Mutational analysis of a minibinder designed against a flavodoxin-like protein

The target was a flavodoxin-like domain-containing protein from Lactobacillaceae, and the sequence used may represent a single domain of it. The site combined a helical stretch with neighbouring loops rich in serine and threonine, and was flanked by basic side chains. All structures and binding effects were predicted by computation, not measured experimentally.

Target sequence: MKKTLVIYFSLSGTTKAAAESIQENTNADIVRIEPVEPYPEGYSNYSKVGMQQMEAHADVPMKTKIPDLNQYDLIFIGYPTWGGQVPRIFNSLFAENDFSGKRVLPFSTSVSTPFEDTLPSFKEAAGGGVKIVGGFRYRDEAQVQRLLKDNKSSSSFLGLE

Starting binder sequence: MKEIYKKYGGLSLKEVIKEIDKILEPYPEETKKLRKVIKKAKNANELADLFMEQAQELVKIAHKKGDEKFLKDLEIAANIVRIFLMAEQ

Predicted complex (target, then binder):
Amino acid sequence: MKKTLVIYFSLSGTTKAAAESIQENTNADIVRIEPVEPYPEGYSNYSKVGMQQMEAHADVPMKTKIPDLNQYDLIFIGYPTWGGQVPRIFNSLFAENDFSGKRVLPFSTSVSTPFEDTLPSFKEAAGGGVKIVGGFRYRDEAQVQRLLKDNKSSSSFLGLE
Amino acid sequence: MKEIYKKYGGLSLKEVIKEIDKILEPYPEETKKLRKVIKKAKNANELADLFMEQAQELVKIAHKKGDEKFLKDLEIAANIVRIFLMAEQ
Repeated sequence: MKKTLVIYFSLSGTTKAAAESIQENTNADIVRIEPVEPYPEGYSNYSKVGMQQMEAHADVPMKTKIPDLNQYDLIFIGYPTWGGQVPRIFNSLFAENDFSGKRVLPFSTSVSTPFEDTLPSFKEAAGGGVKIVGGFRYRDEAQVQRLLKDNKSSSSFLGLE
Repeated sequence: MKEIYKKYGGLSLKEVIKEIDKILEPYPEETKKLRKVIKKAKNANELADLFMEQAQELVKIAHKKGDEKFLKDLEIAANIVRIFLMAEQ
């Protein structure tokens, strides 16, 4: 039986907390991804860099080596919402690693921006060969528990339909 | 969006702080400290750092309460801060 993986990017800790909530409720392996060029310290500084990257449609090289994907069949991918979109580091994640045959479930964090706003940029980053099997905006741990309970009690997919 | 940058990117620091205060005024107990603290900001960088420092806990509380209106207003204020920050580069 293959395992579950949580991959996430986080600067402020909000997405880290969401990823940890999922990991705790799924017993998944968890990995945080980082760019080659680290973001500067302080909200004003990294917010400017992040916004510039999104505006420029930048290439953001990834430093992190992720585990061998052959041991997983479900991969949660978590990100903060930047300009209604997925951060550019995820383009490098998908370019450098083969997610073929894996069920990928994105989750976003935001103050209020809905997950659906991020889906076009996530699909662009993932490419046509990645099986995106749902997605949600993380709100709290109770939401995660409900999502997982609903999947255990039905033959439908993980809580999105 | 370019039009959002036009509207808020041309405002002075005092005008931006006034807009944030107006948006958050309906939440007087929750935002009293945030609204007081941001008035101390002397530039766009300081405004952004002070706002985020105060807002993080408010967002957590609002999520737990399911206060969607407060969350939307907090996000509008955060977006104004970010637009102003980019305009002052």

The 89-residue binder engaged the target mainly through its fourth and fifth helices. At one end of the interface, binder residues Asn45, Ala48, Asp49, Met52, Arg82, Leu85, Met86 and Gln89 met the helical surface formed by target Tyr43, Ser44, Lys48, Met51 and Gln52. At the other, binder Val59, His63, Leu71 and Glu75 met the target loop from Val111 to Thr113, and binder Glu68 paired with target Arg139. Each trial introduced mutations into the best binder so far, termed the template, and was compared with it.

In trial 1, E68D+M86F was predicted to be strongly deleterious. Binder Glu68 had formed a salt bridge with target Arg139, while Met86 had lain against target Lys48, Met51 and Gln52. The variant could not be placed reliably on the target. Aspartate shortens the reach of the charge, and a rigid phenyl ring adapts to a surface less readily than methionine, but the two effects were not separated.

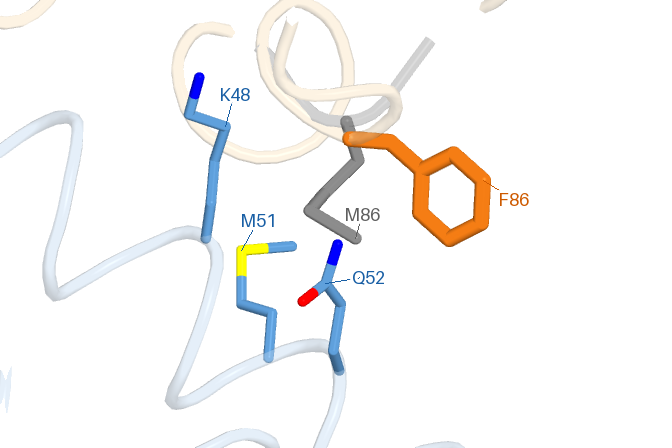
M86F near target Lys48, Met51 and Gln52, with the variant overlaid on the template's pose (old side chain gray, new side chain orange, target residues blue). In every panel, a dashed line is a polar contact in that particular model; only those that persist from model to model count as bonds in the text.

Trial 2 tested E68R+L71R, which was predicted to bind far worse. The mutations removed the acidic partner of target Arg139 and the leucine that rested on target Val111, and no dependable binding pose emerged. Charge repulsion was a plausible cause, since both new arginines would lie near target Arg137 and Arg139.

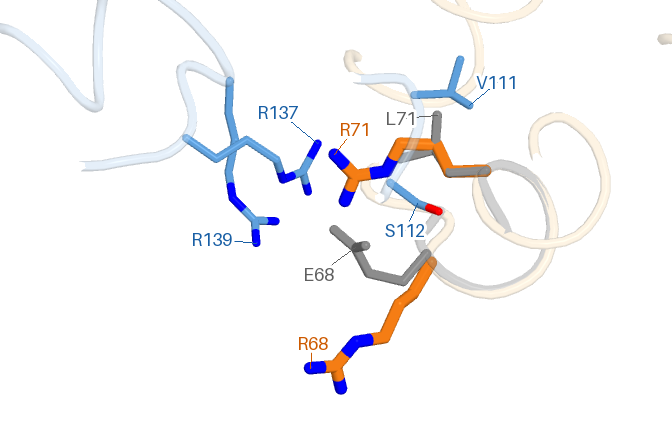
E68R+L71R overlaid on the template's pose, with target Val111, Ser112, Arg137 and Arg139.

With Q56E+Q89R in trial 3, the modelled interaction got weaker. Binder position 56 only grazed target Ser12 as either residue. Gln89, at the binder's C-terminus, had packed against target Lys48 and hydrogen-bonded to Gln52, whereas Arg89 lost these contacts and brought a positive charge close to the lysine. This was the more evident liability, although a cost from Glu56 could not be excluded.

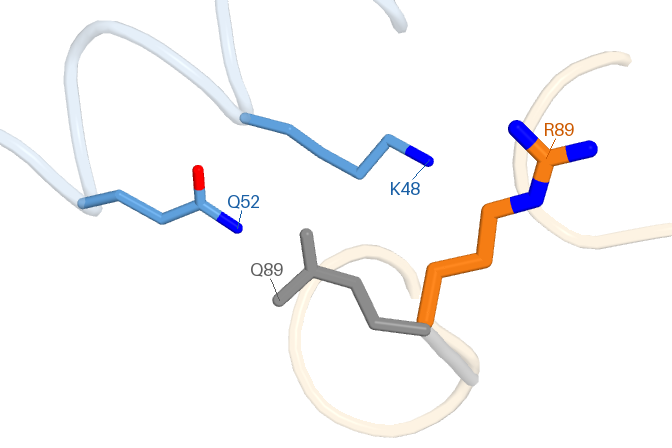
Q89R beside target Lys48 and Gln52.

Trial 4 introduced H63N, which was predicted to be beneficial. His63, in the binder's fourth helix, had hydrogen-bonded to the backbone of target Val111. Asn63 instead bonded to target Arg137 and packed against Arg139. A small, neutral amide can accept a hydrogen bond from arginine, which probably suited this basic patch. The gain came despite lost packing of binder Leu71 on target Val111 and of binder Glu75 on target Ser112 and Thr113. This variant became the template.

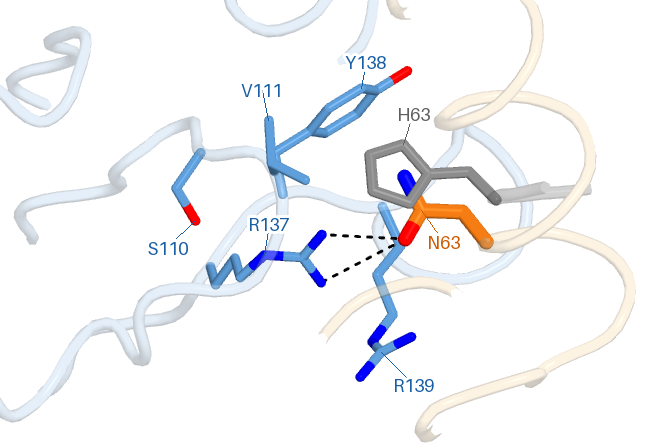
H63N with target Ser110, Val111, Arg137, Tyr138 and Arg139.

The Y5K+A78Q variant of trial 5 was more likely to bind, by the model. Position 5, in the binder's first helix, made no lasting contact with the target before or after. In the fifth helix, Gln78 reached just far enough to brush target Tyr43 and Val111, which Ala78 had not engaged, and binder Glu75 regained its packing on target Ser112 and Thr113. The helix may have seated more closely, but neither mutation could be credited alone. Both were carried forward.

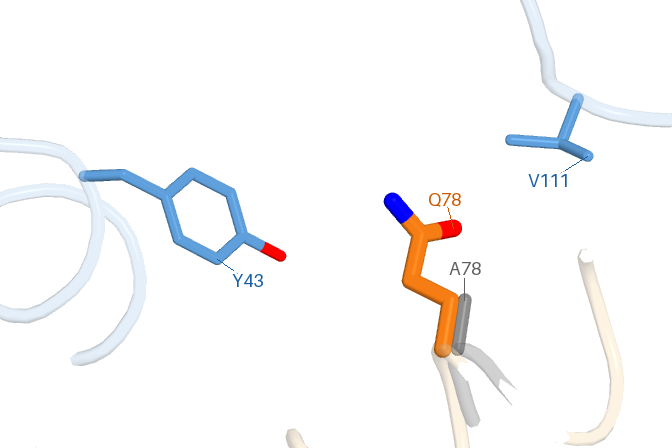
A78Q with target Tyr43 and Val111.

In trial 6, D49Q+R82N made the modelled interaction much weaker. Binder Asp49 had packed on target Ser44 and formed hydrogen bonds with both its side chain and its backbone, and binder Arg82 had lain against target Met51. The variant had no well-defined pose. Glutamine is longer than aspartate and uncharged, and asparagine offers little nonpolar surface to a methionine, so either change could have contributed.

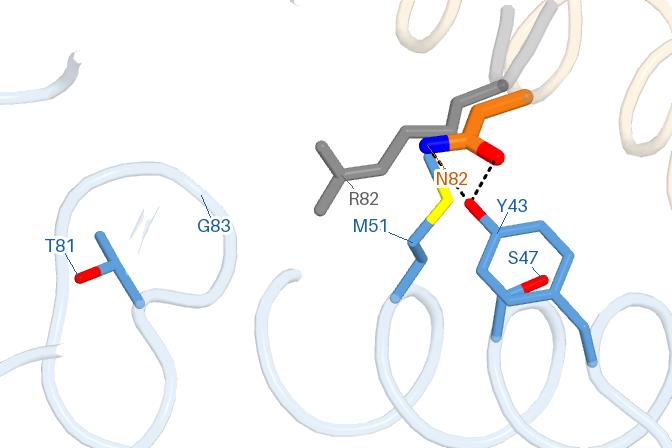
R82N with target Tyr43, Ser47, Met51, Thr81 and Gly83.

D49L alone, in trial 7, was predicted to be severely deleterious. Again the binder could not be positioned with confidence. Leucine is similar to aspartate in shape, but its side chain cannot form hydrogen bonds, which suggested that the polar contacts with target Ser44 mattered more than filling the space.

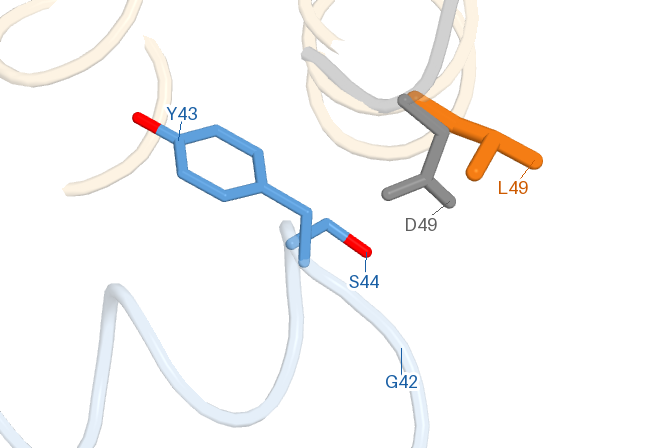
D49L overlaid on the template's pose, with target Gly42, Tyr43 and Ser44.

Trial 8 combined M52F+L71V and left the binder much less likely to bind, by the model. Binder Met52 had packed on target Tyr43, while Leu71 in this template only skimmed target Val111, Ser112, Arg137 and Arg139. No reliable complex was obtained. Phenylalanine may have crowded the tyrosine, and valine is both shorter than leucine and less favourable in a helix. Their separate costs remained unknown.

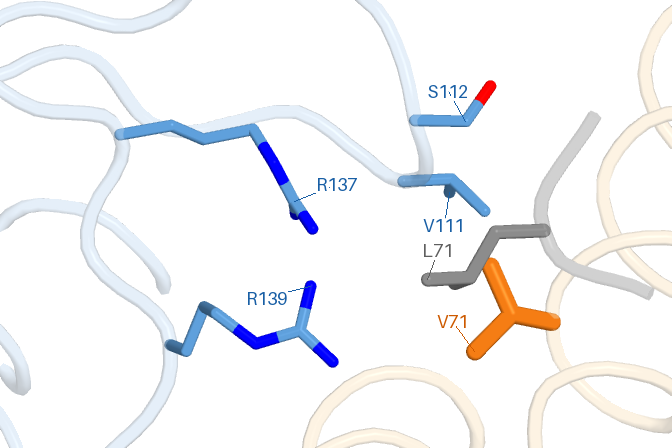
L71V with target Val111, Ser112, Arg137 and Arg139.

In trial 9, K65E+R82L was predicted to bind better. At binder position 82, arginine packing on target Met51 gave way to leucine packing on target Tyr43, and binder Leu71 and Leu74 both settled against target Val111. A moderately sized hydrophobic residue plausibly suited this tyrosine and methionine surface. Position 65 had no persistent target contact as either residue, although its charge reversal might have complemented the target's arginines at a distance. The pair was retained, with the contribution of each unresolved.

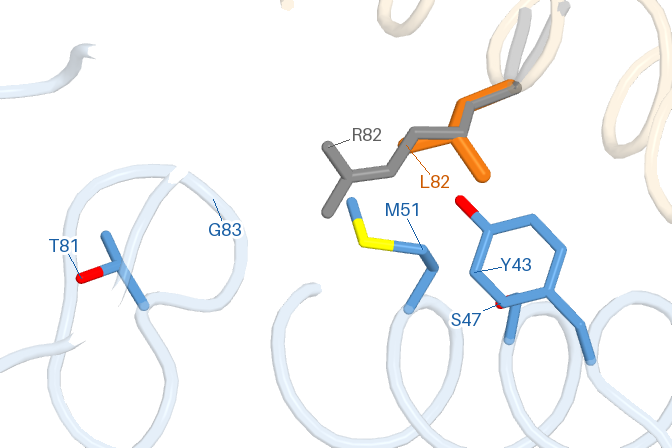
R82L with target Tyr43, Ser47, Met51, Thr81 and Gly83.

Trial 10 tested L85F, and the modelled interaction got markedly weaker. Phe85 packed on target Ser44 and Lys48 as the leucine had, and binder Gln89 gained a hydrogen bond to Lys48. However, binder Asn45 lost its own bond to that lysine, and packing was lost between binder Asp49 and target Ser44 and between binder Leu74 and target Val111. The larger ring appeared to keep its local partners by disturbing the surrounding fit.

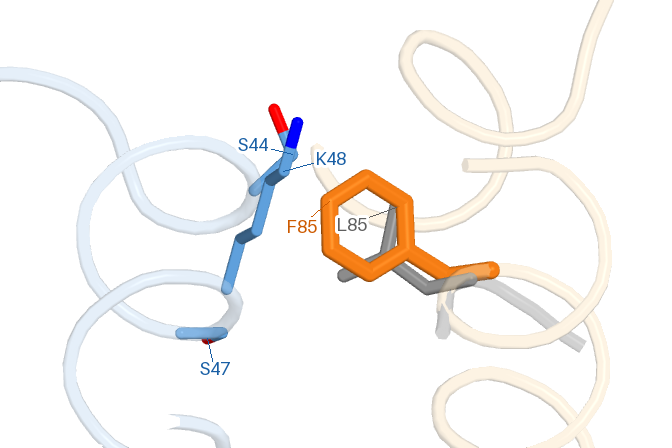
L85F with target Ser44, Ser47 and Lys48.

For L71T+L74Y, in trial 11, the predicted effect was highly deleterious. Tyr74 kept the contact with target Val111, but Thr71 packed on target Ser112 instead of the valine. The salt bridge from binder Glu68 to target Arg139 disappeared, as did the packing of binder Glu75 on target Val111 and of binder Asp49 on target Ser44. Replacing the two leucines with a smaller polar residue and a bulkier aromatic one probably upset the seating of the fifth helix.

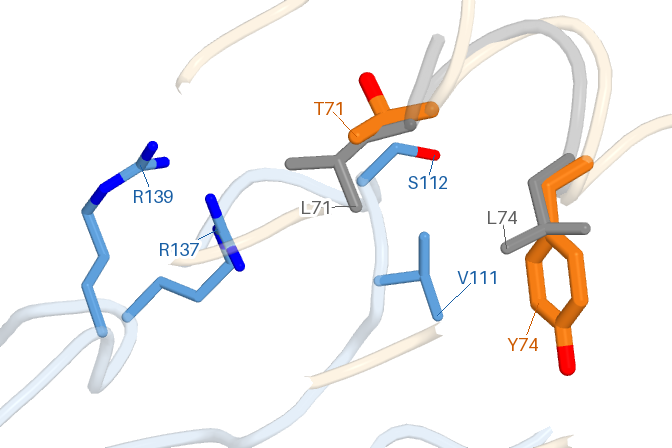
L71T+L74Y with target Val111, Ser112, Arg137 and Arg139.

The G66Q+L82F variant of trial 12 was predicted to bind worse. Gln66, in a binder loop, made only glancing contact with target Arg139 and Arg146, adding little to the glycine's slight contact with Arg139. Phe82 packed on target Ser47 and Met51 rather than Tyr43. Binder Asp49 gained a hydrogen bond to the target Tyr43 backbone, but binder Leu71 and Leu74 lost their packing on target Val111, and binder Glu75 its packing on target Thr113. The ring may have shifted the helix, or the loop may have needed the flexibility of glycine.

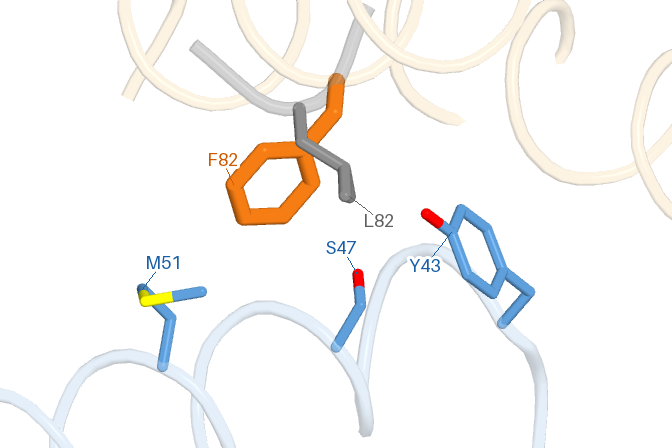
L82F with target Tyr43, Ser47 and Met51.

In trial 13, D49S was far less likely to bind, by the model. Ser49 scarcely reached target Ser44, and the aspartate's hydrogen bonds to it were gone. Binder Leu74 also lost its packing on target Val111, and a new bond from binder Gln78 to target Tyr43 did not compensate. Polarity alone thus seemed insufficient without the reach and charge of the carboxylate.

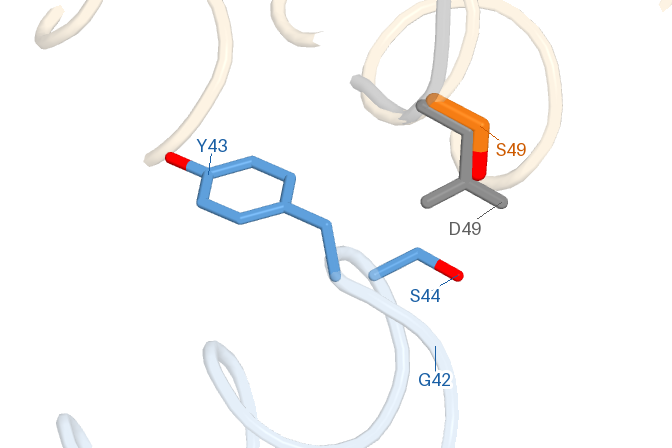
D49S with target Gly42, Tyr43 and Ser44.

Trial 14 introduced D49W, which was predicted to bind much worse. The model found no convincing pose. The bulky indole could not reproduce the hydrogen bonds that aspartate accepted from target Ser44, and it may also have obstructed the close approach of the binder's fourth helix.

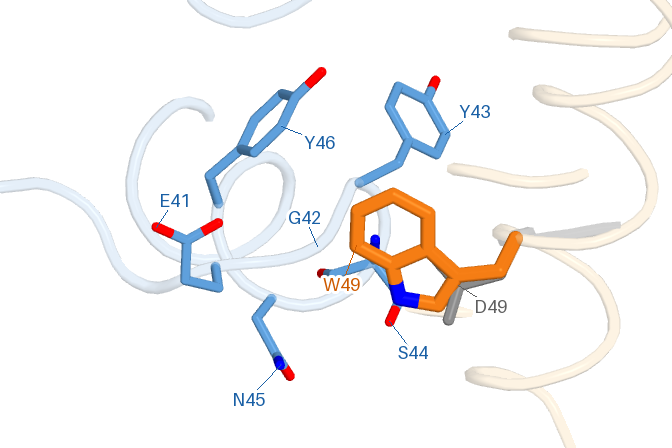
D49W overlaid on the template's pose, with target residues Glu41 through Tyr46.

In trial 15, E68D+K72L was predicted to be neutral. Binder Asp68 preserved the salt bridge with target Arg139, position 72 stayed at the fringe of target Ser112, and binder Gln78 gained a hydrogen bond to target Tyr43. The template was kept. Tolerance of the shorter acid pointed to M86F as the likelier problem in trial 1, although the template had since changed.

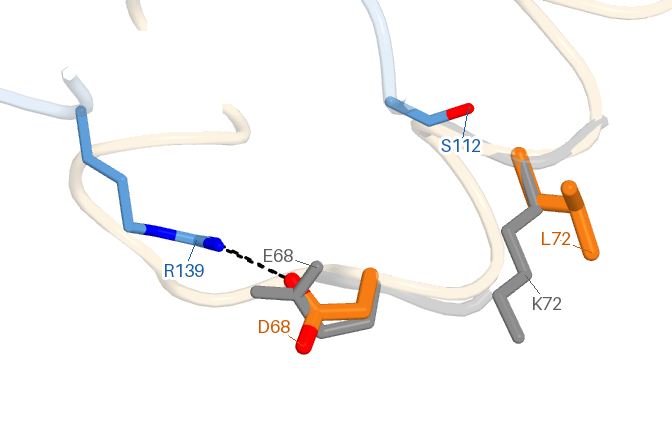
E68D+K72L with target Ser112 and Arg139.

With E68D+L82V in trial 16, the modelled interaction was essentially unchanged. Binder Asp68 again paired with target Arg139. Val82 only lightly touched target Tyr43 and Met51, so the leucine's close packing on the tyrosine appeared dispensable in this combination. The variant was not adopted.

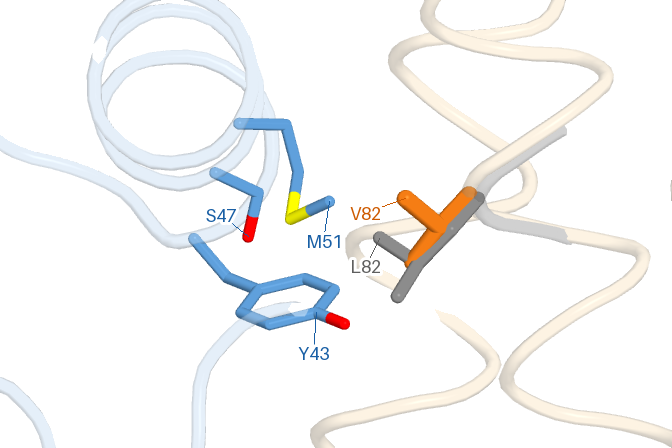
L82V with target Tyr43, Ser47 and Met51.

The best design overall was that of trial 9, carrying Y5K+H63N+K65E+A78Q+R82L. It was predicted to bind far better than the starting design, and its interface was modelled with confidence. Alongside the contacts described above, binder Gln56 hydrogen-bonded to the backbone of target Ser12.

Final binder sequence: MKEIKKKYGGLSLKEVIKEIDKILEPYPEETKKLRKVIKKAKNANELADLFMEQAQELVKIANKEGDEKFLKDLEIAQNIVLIFLMAEQ

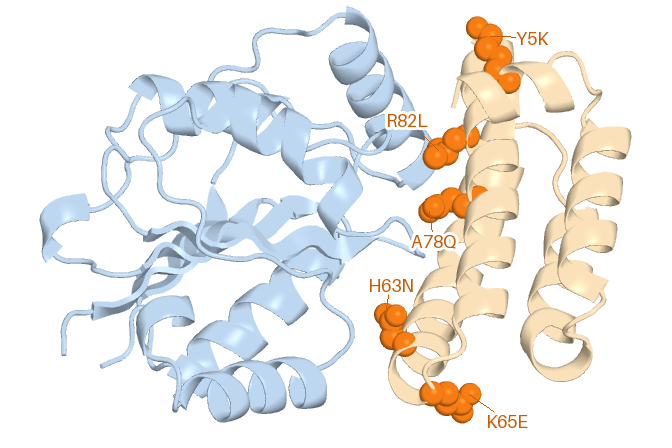
The final complex, with the target in pale blue, the binder in pale orange and the side chains that differ from the start as orange spheres.

The predictions favoured a binder with polar anchors around closely fitted aliphatic side chains. The clearest requirement was binder Asp49 against target Ser44, where every replacement was strongly deleterious in the model. Target Arg137 and Arg139 were well served by asparagine at binder position 63 and either acid at 68. Binder Glu75 hydrogen-bonded to the side chains and backbone of target Ser112 and Thr113, although it was never mutated and its importance was untested.

For packing, the predictions favoured binder Leu71 and Leu74, alongside Val59, around target Val111, with Met52 and a leucine or valine at 82 near target Tyr43, and Leu85 and Met86 by target Lys48. They argued against adding positive charge near target Lys48, Arg137 or Arg139, against shorter residues at binder position 71, and against aromatic rings at binder positions 49, 52, 74, 82, 85 and 86. Of these cautions, only those at 49 and 85 rested on single mutations, and the others were inferred from pairs.